The target is a sigma-70 family RNA polymerase sigma factor from Bacillota, or possibly one domain of it.

Target sequence: MENQFYQMYLDELSEIPECTNEEMESLLNSLPNEEAVKRLTEGSLAYVVREAAKYAGNDVEISDLVQEGNMALLLVLKNYASHPVVGDDAVSYFNQLRERAVHMAMEAVTEEQKQSEQTAEKLTASVNVLNVVMTKLAEELGREPNLSEIAAKMQMSEDEVQAVMKEAINAVAVDRSEAAQKEDEALENQ

Starting minibinder: MTERERQIRILEEALEEARRSGNKRMERWALVLLDFIGIFPGAEPMMTMFIRRMEEFIEEERRRR

In silico complex, binder last:
């Protein structure tokens, strides 16, 4: 789904020229002019796309990397327009600010994703332990264990065990949906 | 309703959904875009490019409820 909206974004962007250094110098010297801010923003969007591509393989959707970089770009331009740098180095300074802000934003979203994945991995491990514990207790008891018995065995609270059980049910539902899709695709290929 | 008013409404709804769901990334994006649209009237075509992800987020959250 995001691929279609992201492709639409790229198609629109392809019609917007990137700022040359000469244009950027003129625009930066015009600040805080509103049209200059608009053009600097539009003329920098291709840069953000190129920088996002460098983060490929990070399990973050490229459209989210680009959006995060765009937000960083907007903040840089807002702040720069309020406090423009005077002098010969304006283009170089703006490019350094843009690079730093965009990279920091993309690194932050990559780290956020990594932390979310580590949380999901811990949950998956807990689901695996839950399954083993339930099987073992059922054998020992000769009946299905209750929540209190499971919690004691796992050394967790009953609330934590319920959370793991809820996520285990949700994970099964997702797997069945994916299996149904693969089955449909296999039938189409026959 | 003007395009500017429509975009502000989308961003305010996205902000509300982000706060309800605890989605800090979407909350941040909505706040940045609301601030920017307030400064630059007439930027609606460019803002459309940024707002599509917010519309998608709103739809996703509604499907989850």
């Amino acid at each position: 789904m995001e691929n279609q909206f992201y492709q639409m974004y790229l198609d629109e962007l392809s019609e917007i020229p990137e700022c040359t250094n000469e244009e950027m110098e003129s625009l930066l010297n015009s600040l805080p002019n509103e049209e200059a801010v608009k053009r600097l923003t539009e003329g920098s969007l291709a840069y953000v796309v190129r920088e996002a591509a460098k983060y490929a393989g990070n399990d973050v959707e490229i459209s989210d990397l680009v959006q995060e970089g765009n937000m960083a770009l907007l903040l840089v331009l807002k702040n720069y327009a309020s406090h423009p740098v005077v002098g010969d180095d304006a283009v170089s300074y703006f490019n350094q600010l843009r690079e730093r802000a965009v990279h920091m934003a993309m690194e932050a979203v990559t780290e956020e994703q990594k932390q979310s994945e580590q949380t999901a991995e811990k949950l998956t491990a807990s689901v695996n332990v839950l399954n083993v514990v339930m099987t073992k207790l059922a054998e020992e008891l000769g009946r299905e264990p209750n929540l209190s018995e499971i919690a004691a065995k796992m050394q967790m609270s009953e609330d934590e065990v319920q959370a793991v059980m809820k996520e285990a049910i949700n994970a099964v539902a997702v797997d069945r949906s994916e299996a149904a899709q693969k089955e449909d695709e296999a039938l189409e290929n026959q | 309703m003007t395009e500017r008013e429509r975009q502000i409404r989308i961003l305010e709804e996205a902000l509300e959904e982000a706060r309800r769901s605890g989605n800090k990334r979407m909350e941040r994006w909505a706040l940045v875009l609301l601030d920017f649209i307030g400064i630059f009237p007439g930027a609606e075509p460019m803002m459309t490019m940024f707002i599509r992800r917010m519309e998608e987020f709103i739809e996703e959250e509604r499907r989850r409820r």

Every structure and effect described here is a model's prediction, plausible but not verified by measurement.

## Mutant 1

Met46His with Arg53Tyr is expected to hurt badly relative to the starting design, the first incumbent. In that design, binder Met46 lies against target Lys38, Thr41 and Glu42, and binder Arg53 forms a salt bridge with target Asp64. The mutant cannot be placed reliably, so its contacts are unknown, and both substitutions are dropped.

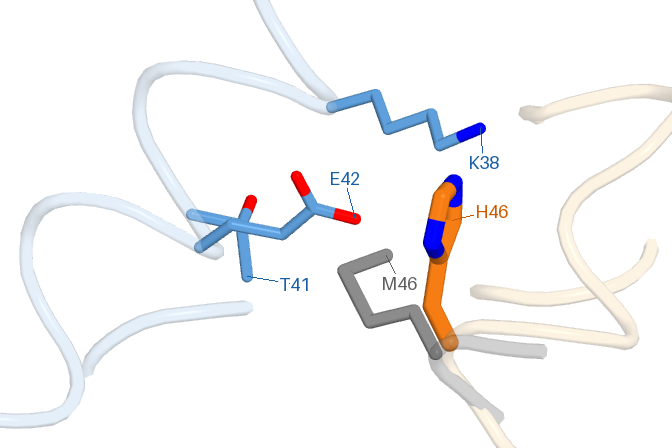
Met46His overlaid on the earlier pose near target Lys38, Thr41 and Glu42, with the old side chain gray, the new one orange and target residues blue. Each close-up shows one of several predicted models, with close polar atoms joined by dashes; the text counts only contacts that most of the models share.

## Mutant 2

Phe40Met and Arg53His together are also expected to hurt severely. They remove a binder loop ring that rests on target Glu34 and Val37, along with the arginine that pairs with target Asp64. Again no trustworthy pose emerges. Both mutants so far give up Arg53, but neither tests it alone, and the incumbent stays.

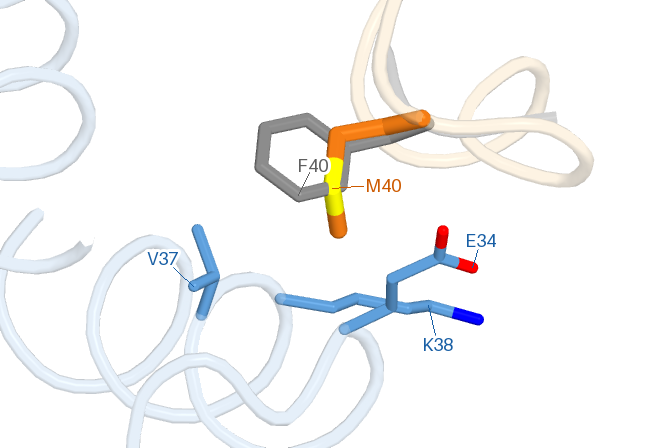
Phe40Met overlaid on the earlier pose beside target Glu34, Val37 and Lys38.

## Mutant 3

Pro45Val with Phe50His is expected to help. Binder Pro45 has no lasting contact, whereas valine meets target Tyr9, Glu12 and Ile16, a largely nonpolar patch suited to a small hydrophobic group. Binder Phe50 lies against target Thr41, Leu45, Asn70 and Leu74; histidine instead hydrogen-bonds to Gln67 and Asn70 and touches Met71.

The binder shifts, and its Met46 moves onto target Leu45, Asn70 and Leu74, taking over much of the phenylalanine's site. The gain may come from this better match of polar and nonpolar partners. Both substitutions enter the incumbent.

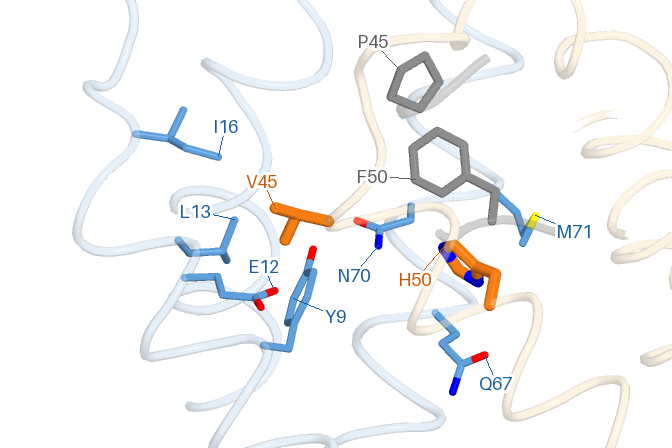
Phe50His and Pro45Val with target Tyr9, Glu12, Ile16, Gln67, Asn70 and Met71.

## Mutant 4

The combination of Trp29Gln, Met46Leu and Glu56Ala is expected to help further. Binder Gln29 covers less surface than tryptophan but keeps the hydrogen bond to target Glu68 and the contact with Met71. Binder Leu46 retains target Leu45, Asn70 and Leu74, a mostly hydrophobic site that plausibly suits its compact shape. Binder Ala56 settles against target Phe5, which the glutamate only grazes.

All three are carried forward, with the credit undivided. The salt bridge from binder Arg53 to target Asp64 disappears, so that pairing seems dispensable.

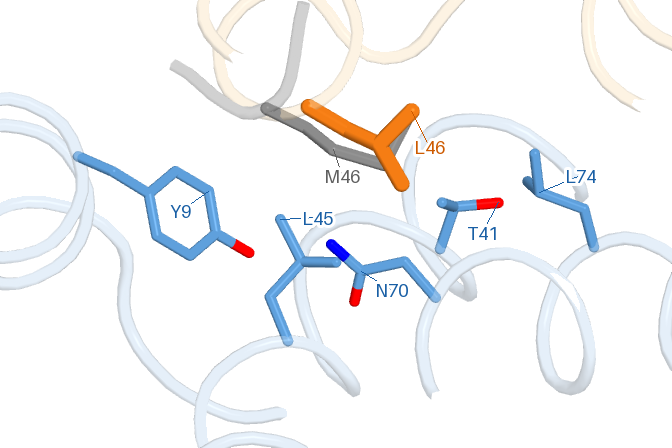
Met46Leu among target Tyr9, Thr41, Leu45, Asn70 and Leu74.

## Mutant 5

Arg25Gln with Leu46Phe is expected to hurt a great deal, and the pair is discarded. Binder Arg25 bridges to target Asp64 and Glu112 and lies along Glu68, while the shorter, neutral glutamine holds none of them. Binder Phe46 keeps the leucine's partners. Losing a positive charge beside an acidic cluster is the more visible explanation, although the larger ring could also fit poorly.

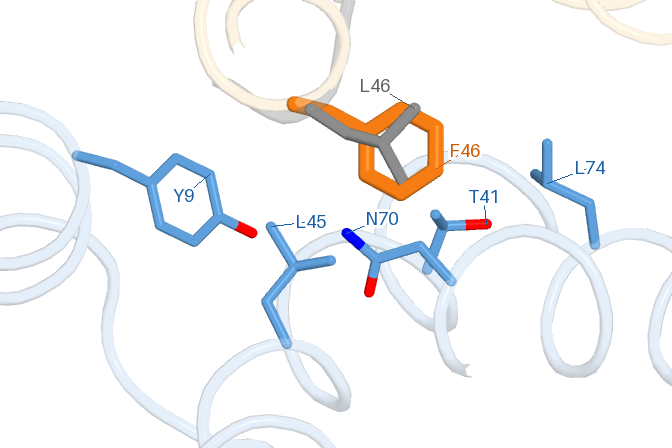
Leu46Phe among target Tyr9, Thr41, Leu45, Asn70 and Leu74.

## Mutant 6

Gln29Leu, Phe40Ile and Arg63Ala are jointly expected to hurt heavily. Binder Leu29 touches target Gln67 and Met71 but cannot make the glutamine's hydrogen bond to Glu68. Binder Phe40 spans target Glu34, Val37 and Lys78, whereas isoleucine reaches only Val37, suggesting that the site needs a broader side chain. Binder position 63 has no stable partner in either form. None is kept.

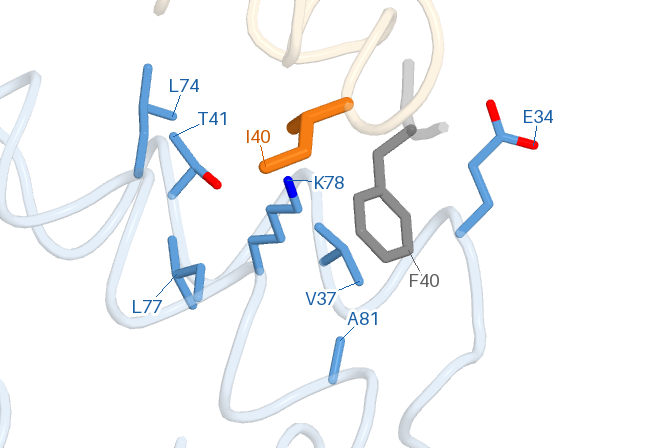
Phe40Ile with target Glu34, Val37, Leu74, Lys78 and Ala81.

## Mutant 7

Combining Gln29Tyr, Pro41Gly and His50Phe is expected to hurt. Binder Tyr29 preserves the hydrogen bond to target Glu68 and adds contact with Gln67. Binder Gly41 loses the proline's contact with target Glu34 and may loosen the loop. Binder Phe50 stays near target Gln67 and Met71 but cannot replace the histidine's hydrogen bond to Asn70. Either loss could matter, and the incumbent stands.

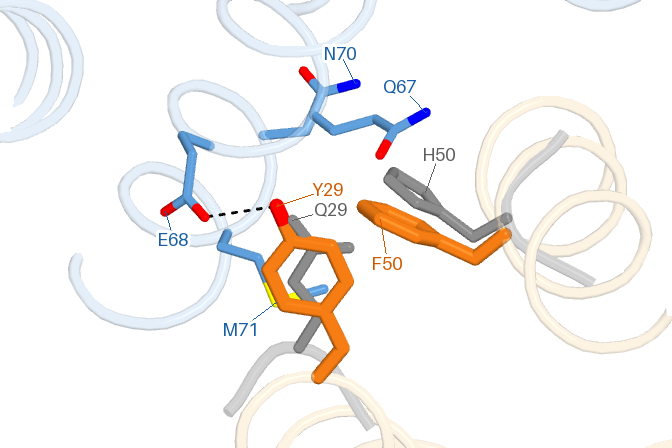
Gln29Tyr and His50Phe beside target Gln67, Glu68, Asn70 and Met71.

## Mutant 8

Asp35Gln plus Ile39Leu is expected to hurt sharply. In the incumbent both binder residues engage target Lys78, the aspartate through a salt bridge and the isoleucine through nonpolar contact. Glutamine only brushes target Leu75 and Lys78, and leucine makes just a glancing contact with Glu34. These modest changes probably release the hold on the lysine, and neither is retained.

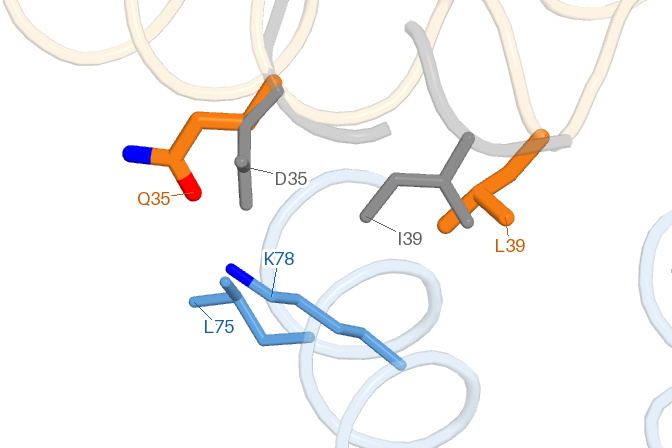
Asp35Gln and Ile39Leu near target Leu75 and Lys78.

## Mutant 9

Arg25Tyr with Ile39Tyr is expected to hurt considerably. Binder Tyr25 still lies against target Glu68, but without a charge it forfeits the salt bridges to Asp64 and Glu112. Binder Tyr39 leaves target Lys78 and scarcely reaches Ser82. Aromatic bulk appears to be a poor replacement for these interactions, so the incumbent is unchanged.

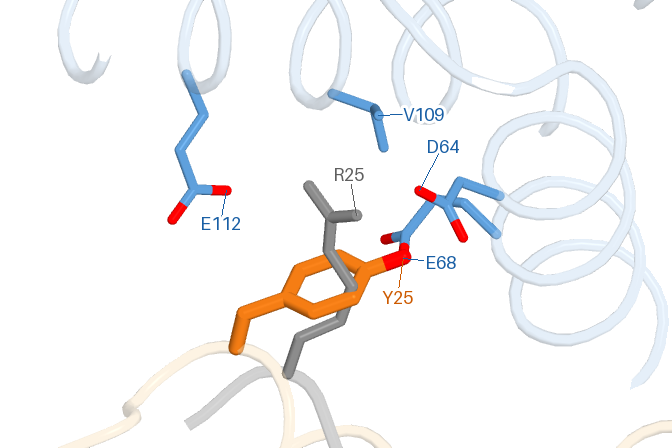
Arg25Tyr with target Asp64, Glu68, Val109 and Glu112.

## Mutant 10

Together, Ala43Asn and Val45Met are expected to hurt greatly. Binder Ala43 sits against target Thr41 and Glu42, while asparagine meets Lys38 instead. Binder Met45 keeps target Glu12 and Ile16 but trades Tyr9 for Leu45. Both side chains grow, possibly where there is little room, and binder Arg25 also loses its bridge to target Asp64. The smaller residues stay.

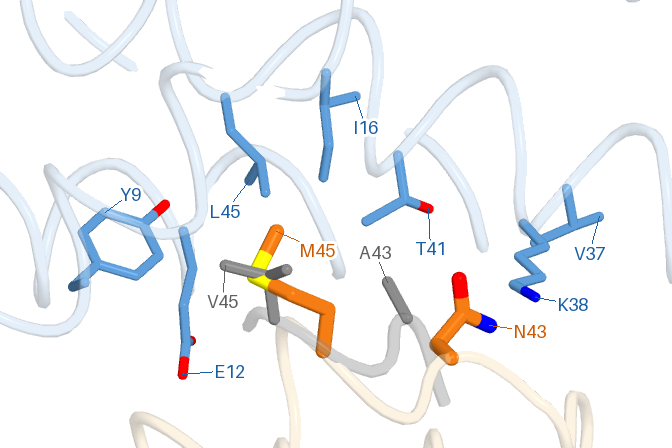
Val45Met and Ala43Asn with target Tyr9, Glu12, Ile16, Lys38, Thr41 and Leu45.

## Mutant 11

Asp35Leu paired with Arg52Val is expected to hurt badly and is set aside. Binder Asp35 normally pairs with target Lys78, while binder Arg52 pairs with target Glu12 and lies across Phe5 and Met8. Neither hydrophobic replacement can form a salt bridge. That is a plausible cause, but the model finds no dependable arrangement in which to inspect new contacts.

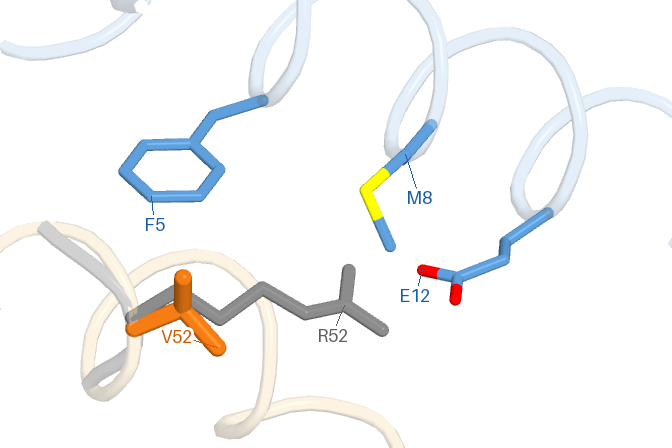
Arg52Val overlaid on the earlier pose beside target Phe5, Met8 and Glu12.

## Mutant 12

Leu33Phe and Glu44Ile are expected to hurt substantially as a pair. Binder Phe33 keeps the leucine's contact with target Met71 and adds Leu74. Binder Glu44 only skims target Lys38 and Glu42, and isoleucine finds no regular partner. These local changes do not explain so large a setback, though contacts elsewhere fade, including binder Ala43 with target Thr41. Both substitutions are dropped.

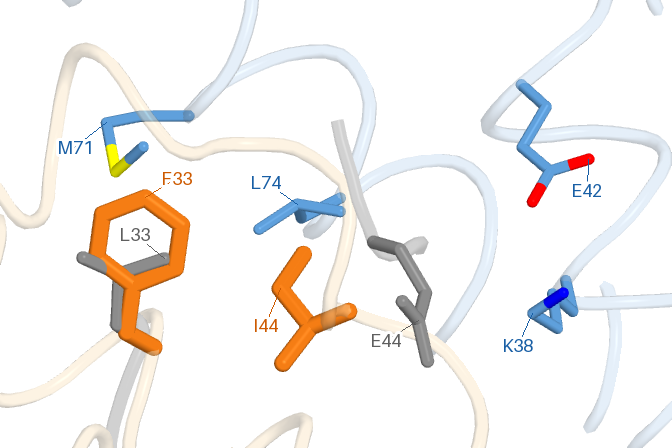
Leu33Phe and Glu44Ile with target Lys38, Glu42, Met71 and Leu74.

## Mutant 13

Pro41Glu with Met49Phe is expected to help. In the incumbent, binder Met49 touches only target Tyr9; phenylalanine extends across Phe5, Tyr6, Tyr9 and Gln67, an aromatic-rich surface well suited to a ring. Binder Glu41 exchanges the proline's contact with target Glu34 for a salt bridge to Lys38, despite lying near the like-charged Glu35. Binder Phe40 also gains target Ala81. Either substitution could drive the improvement, and both join the incumbent.

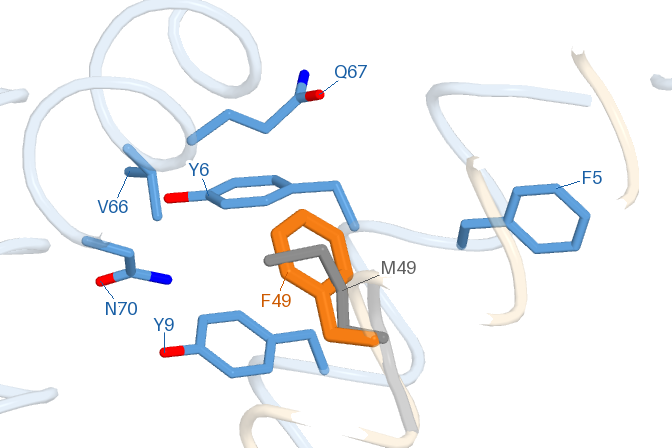
Met49Phe among target Phe5, Tyr6, Tyr9, Val66, Gln67 and Asn70.

## Mutant 14

Gln29Phe alongside Phe40Asn is expected to hurt. Binder Phe29 lies against target Gln67, Glu68 and Met71 but loses the hydrogen bond to Glu68. Binder Phe40 covers target Glu34, Val37, Lys78 and Ala81, whereas the small, polar asparagine makes only faint contact with Glu34, Val37 and Lys38. The ring added at one site apparently does not offset these losses, and the incumbent holds.

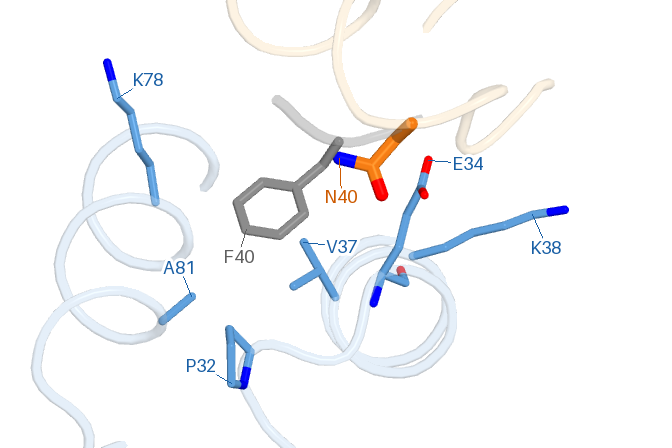
Phe40Asn with target Glu34, Val37, Lys38, Lys78 and Ala81.

## Mutant 15

The pair Arg28Ile and Glu41Asp is expected to hurt. Binder Arg28 forms a salt bridge with target Glu68, and isoleucine makes no sustained contact. Binder Asp41 keeps the glutamate's charge but hardly reaches target Lys38, probably because it is one carbon shorter. With both salt bridges gone, their separate costs are unknown. Neither change is adopted.

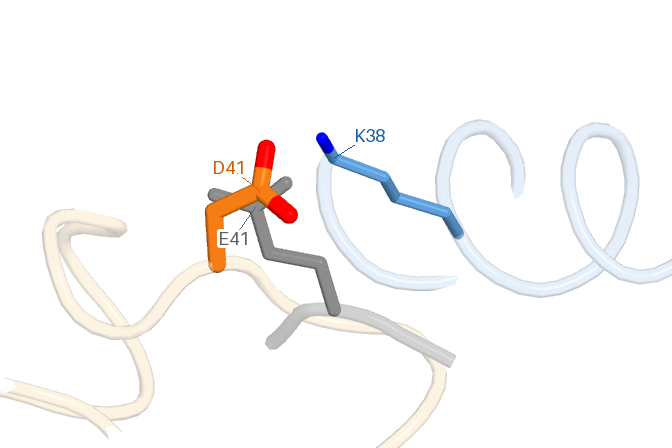
Glu41Asp beside target Lys38, with the old binder overlaid on the new pose.

## Mutant 16

Val32Ala with Arg52Glu is expected to hurt severely. Binder Val32 rests on the hydrophobic patch of target Met71, Leu74 and Leu75, of which alanine just grazes Met71. Binder Glu52 retains target Phe5 but loses Met8 and the salt bridge to Glu12, whose charge it now shares. Lost nonpolar contact and reversed charge may both contribute, and the mutant is discarded.

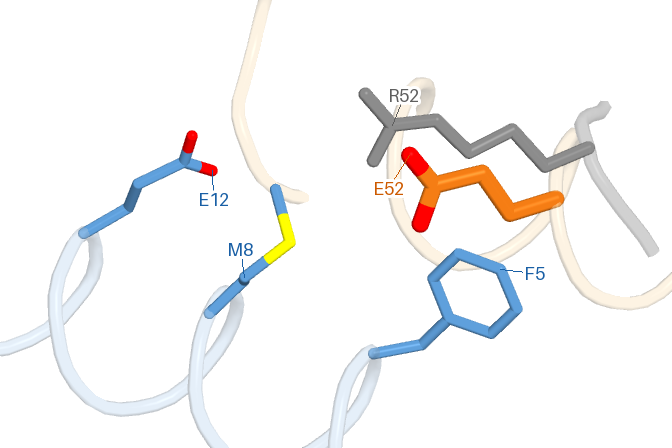
Arg52Glu beside target Phe5, Met8 and Glu12.

## Mutant 17

Gln29Tyr, Phe40Leu and Phe49Gln are collectively expected to hurt a great deal. Binder Tyr29 again keeps the hydrogen bond to target Glu68. Binder Leu40 moves to target Thr41 and Leu74, leaving the phenylalanine's partners, and binder Gln49 retains only target Tyr9 from the aromatic surface. Removing the two phenylalanines is the likeliest cause, though tyrosine is not tested alone. The incumbent remains.

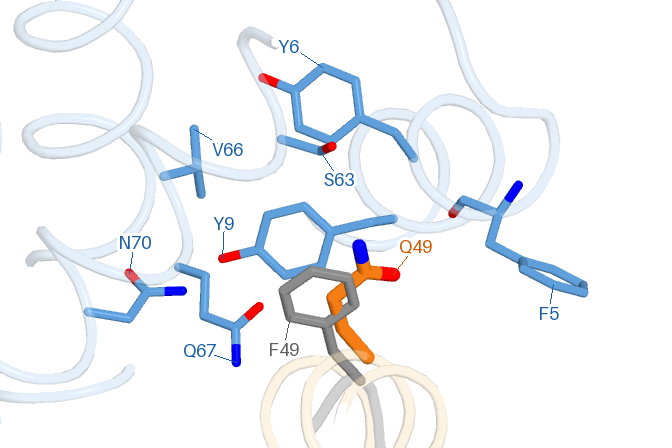
Phe49Gln with target Phe5, Tyr6, Tyr9, Gln67 and Asn70.

## What the predictions favor

The best design is mutant 13, which carries Trp29Gln, Pro41Glu, Pro45Val, Met46Leu, Met49Phe, Phe50His and Glu56Ala. Its interface is modelled with confidence, and it is predicted to be far better than the start.

Final sequence: MTERERQIRILEEALEEARRSGNKRMERQALVLLDFIGIFEGAEVLMTFHIRRMEAFIEEERRRR

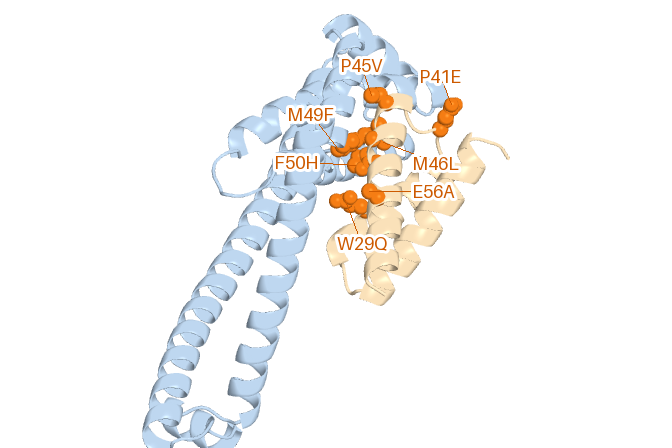
The final complex, with the target pale blue, the binder pale orange and side chains that differ from the start as orange spheres.

Because every mutant changes several positions, these preferences are inferences from combinations. In the hydrophobic center, the predictions favor aliphatic binder residues: Val32 and Leu33 against target Met71, and Leu46 against target Leu45 and Leu74, with binder Phe36 also covering Leu74. Broad rings suit binder position 40, over target Val37 and Ala81, and position 49, over target Phe5, Tyr6 and Tyr9. Small side chains suit binder Ala43, Val45 and Ala56, facing target Thr41, Ile16 and Phe5 respectively.

Around these, the favored design matches the target's polar groups. Binder Gln29 and His50 hydrogen-bond to target Glu68 and Asn70. Binder Arg25 and Arg28 meet the acidic cluster of target Asp64, Glu68 and Glu112, while binder Arg52 and Arg53 pair with target Glu12 and Glu2. Binder Asp35, supported by Ile39, holds target Lys78, and binder Glu41 has the length to reach target Lys38.

The predictions argue against neutralizing or reversing those charges, shrinking binder Val32 or replacing the rings at 40 and 49. They also give no support to extra bulk at binder positions 33, 43, 45 or 46, even where a larger side chain keeps or adds contacts.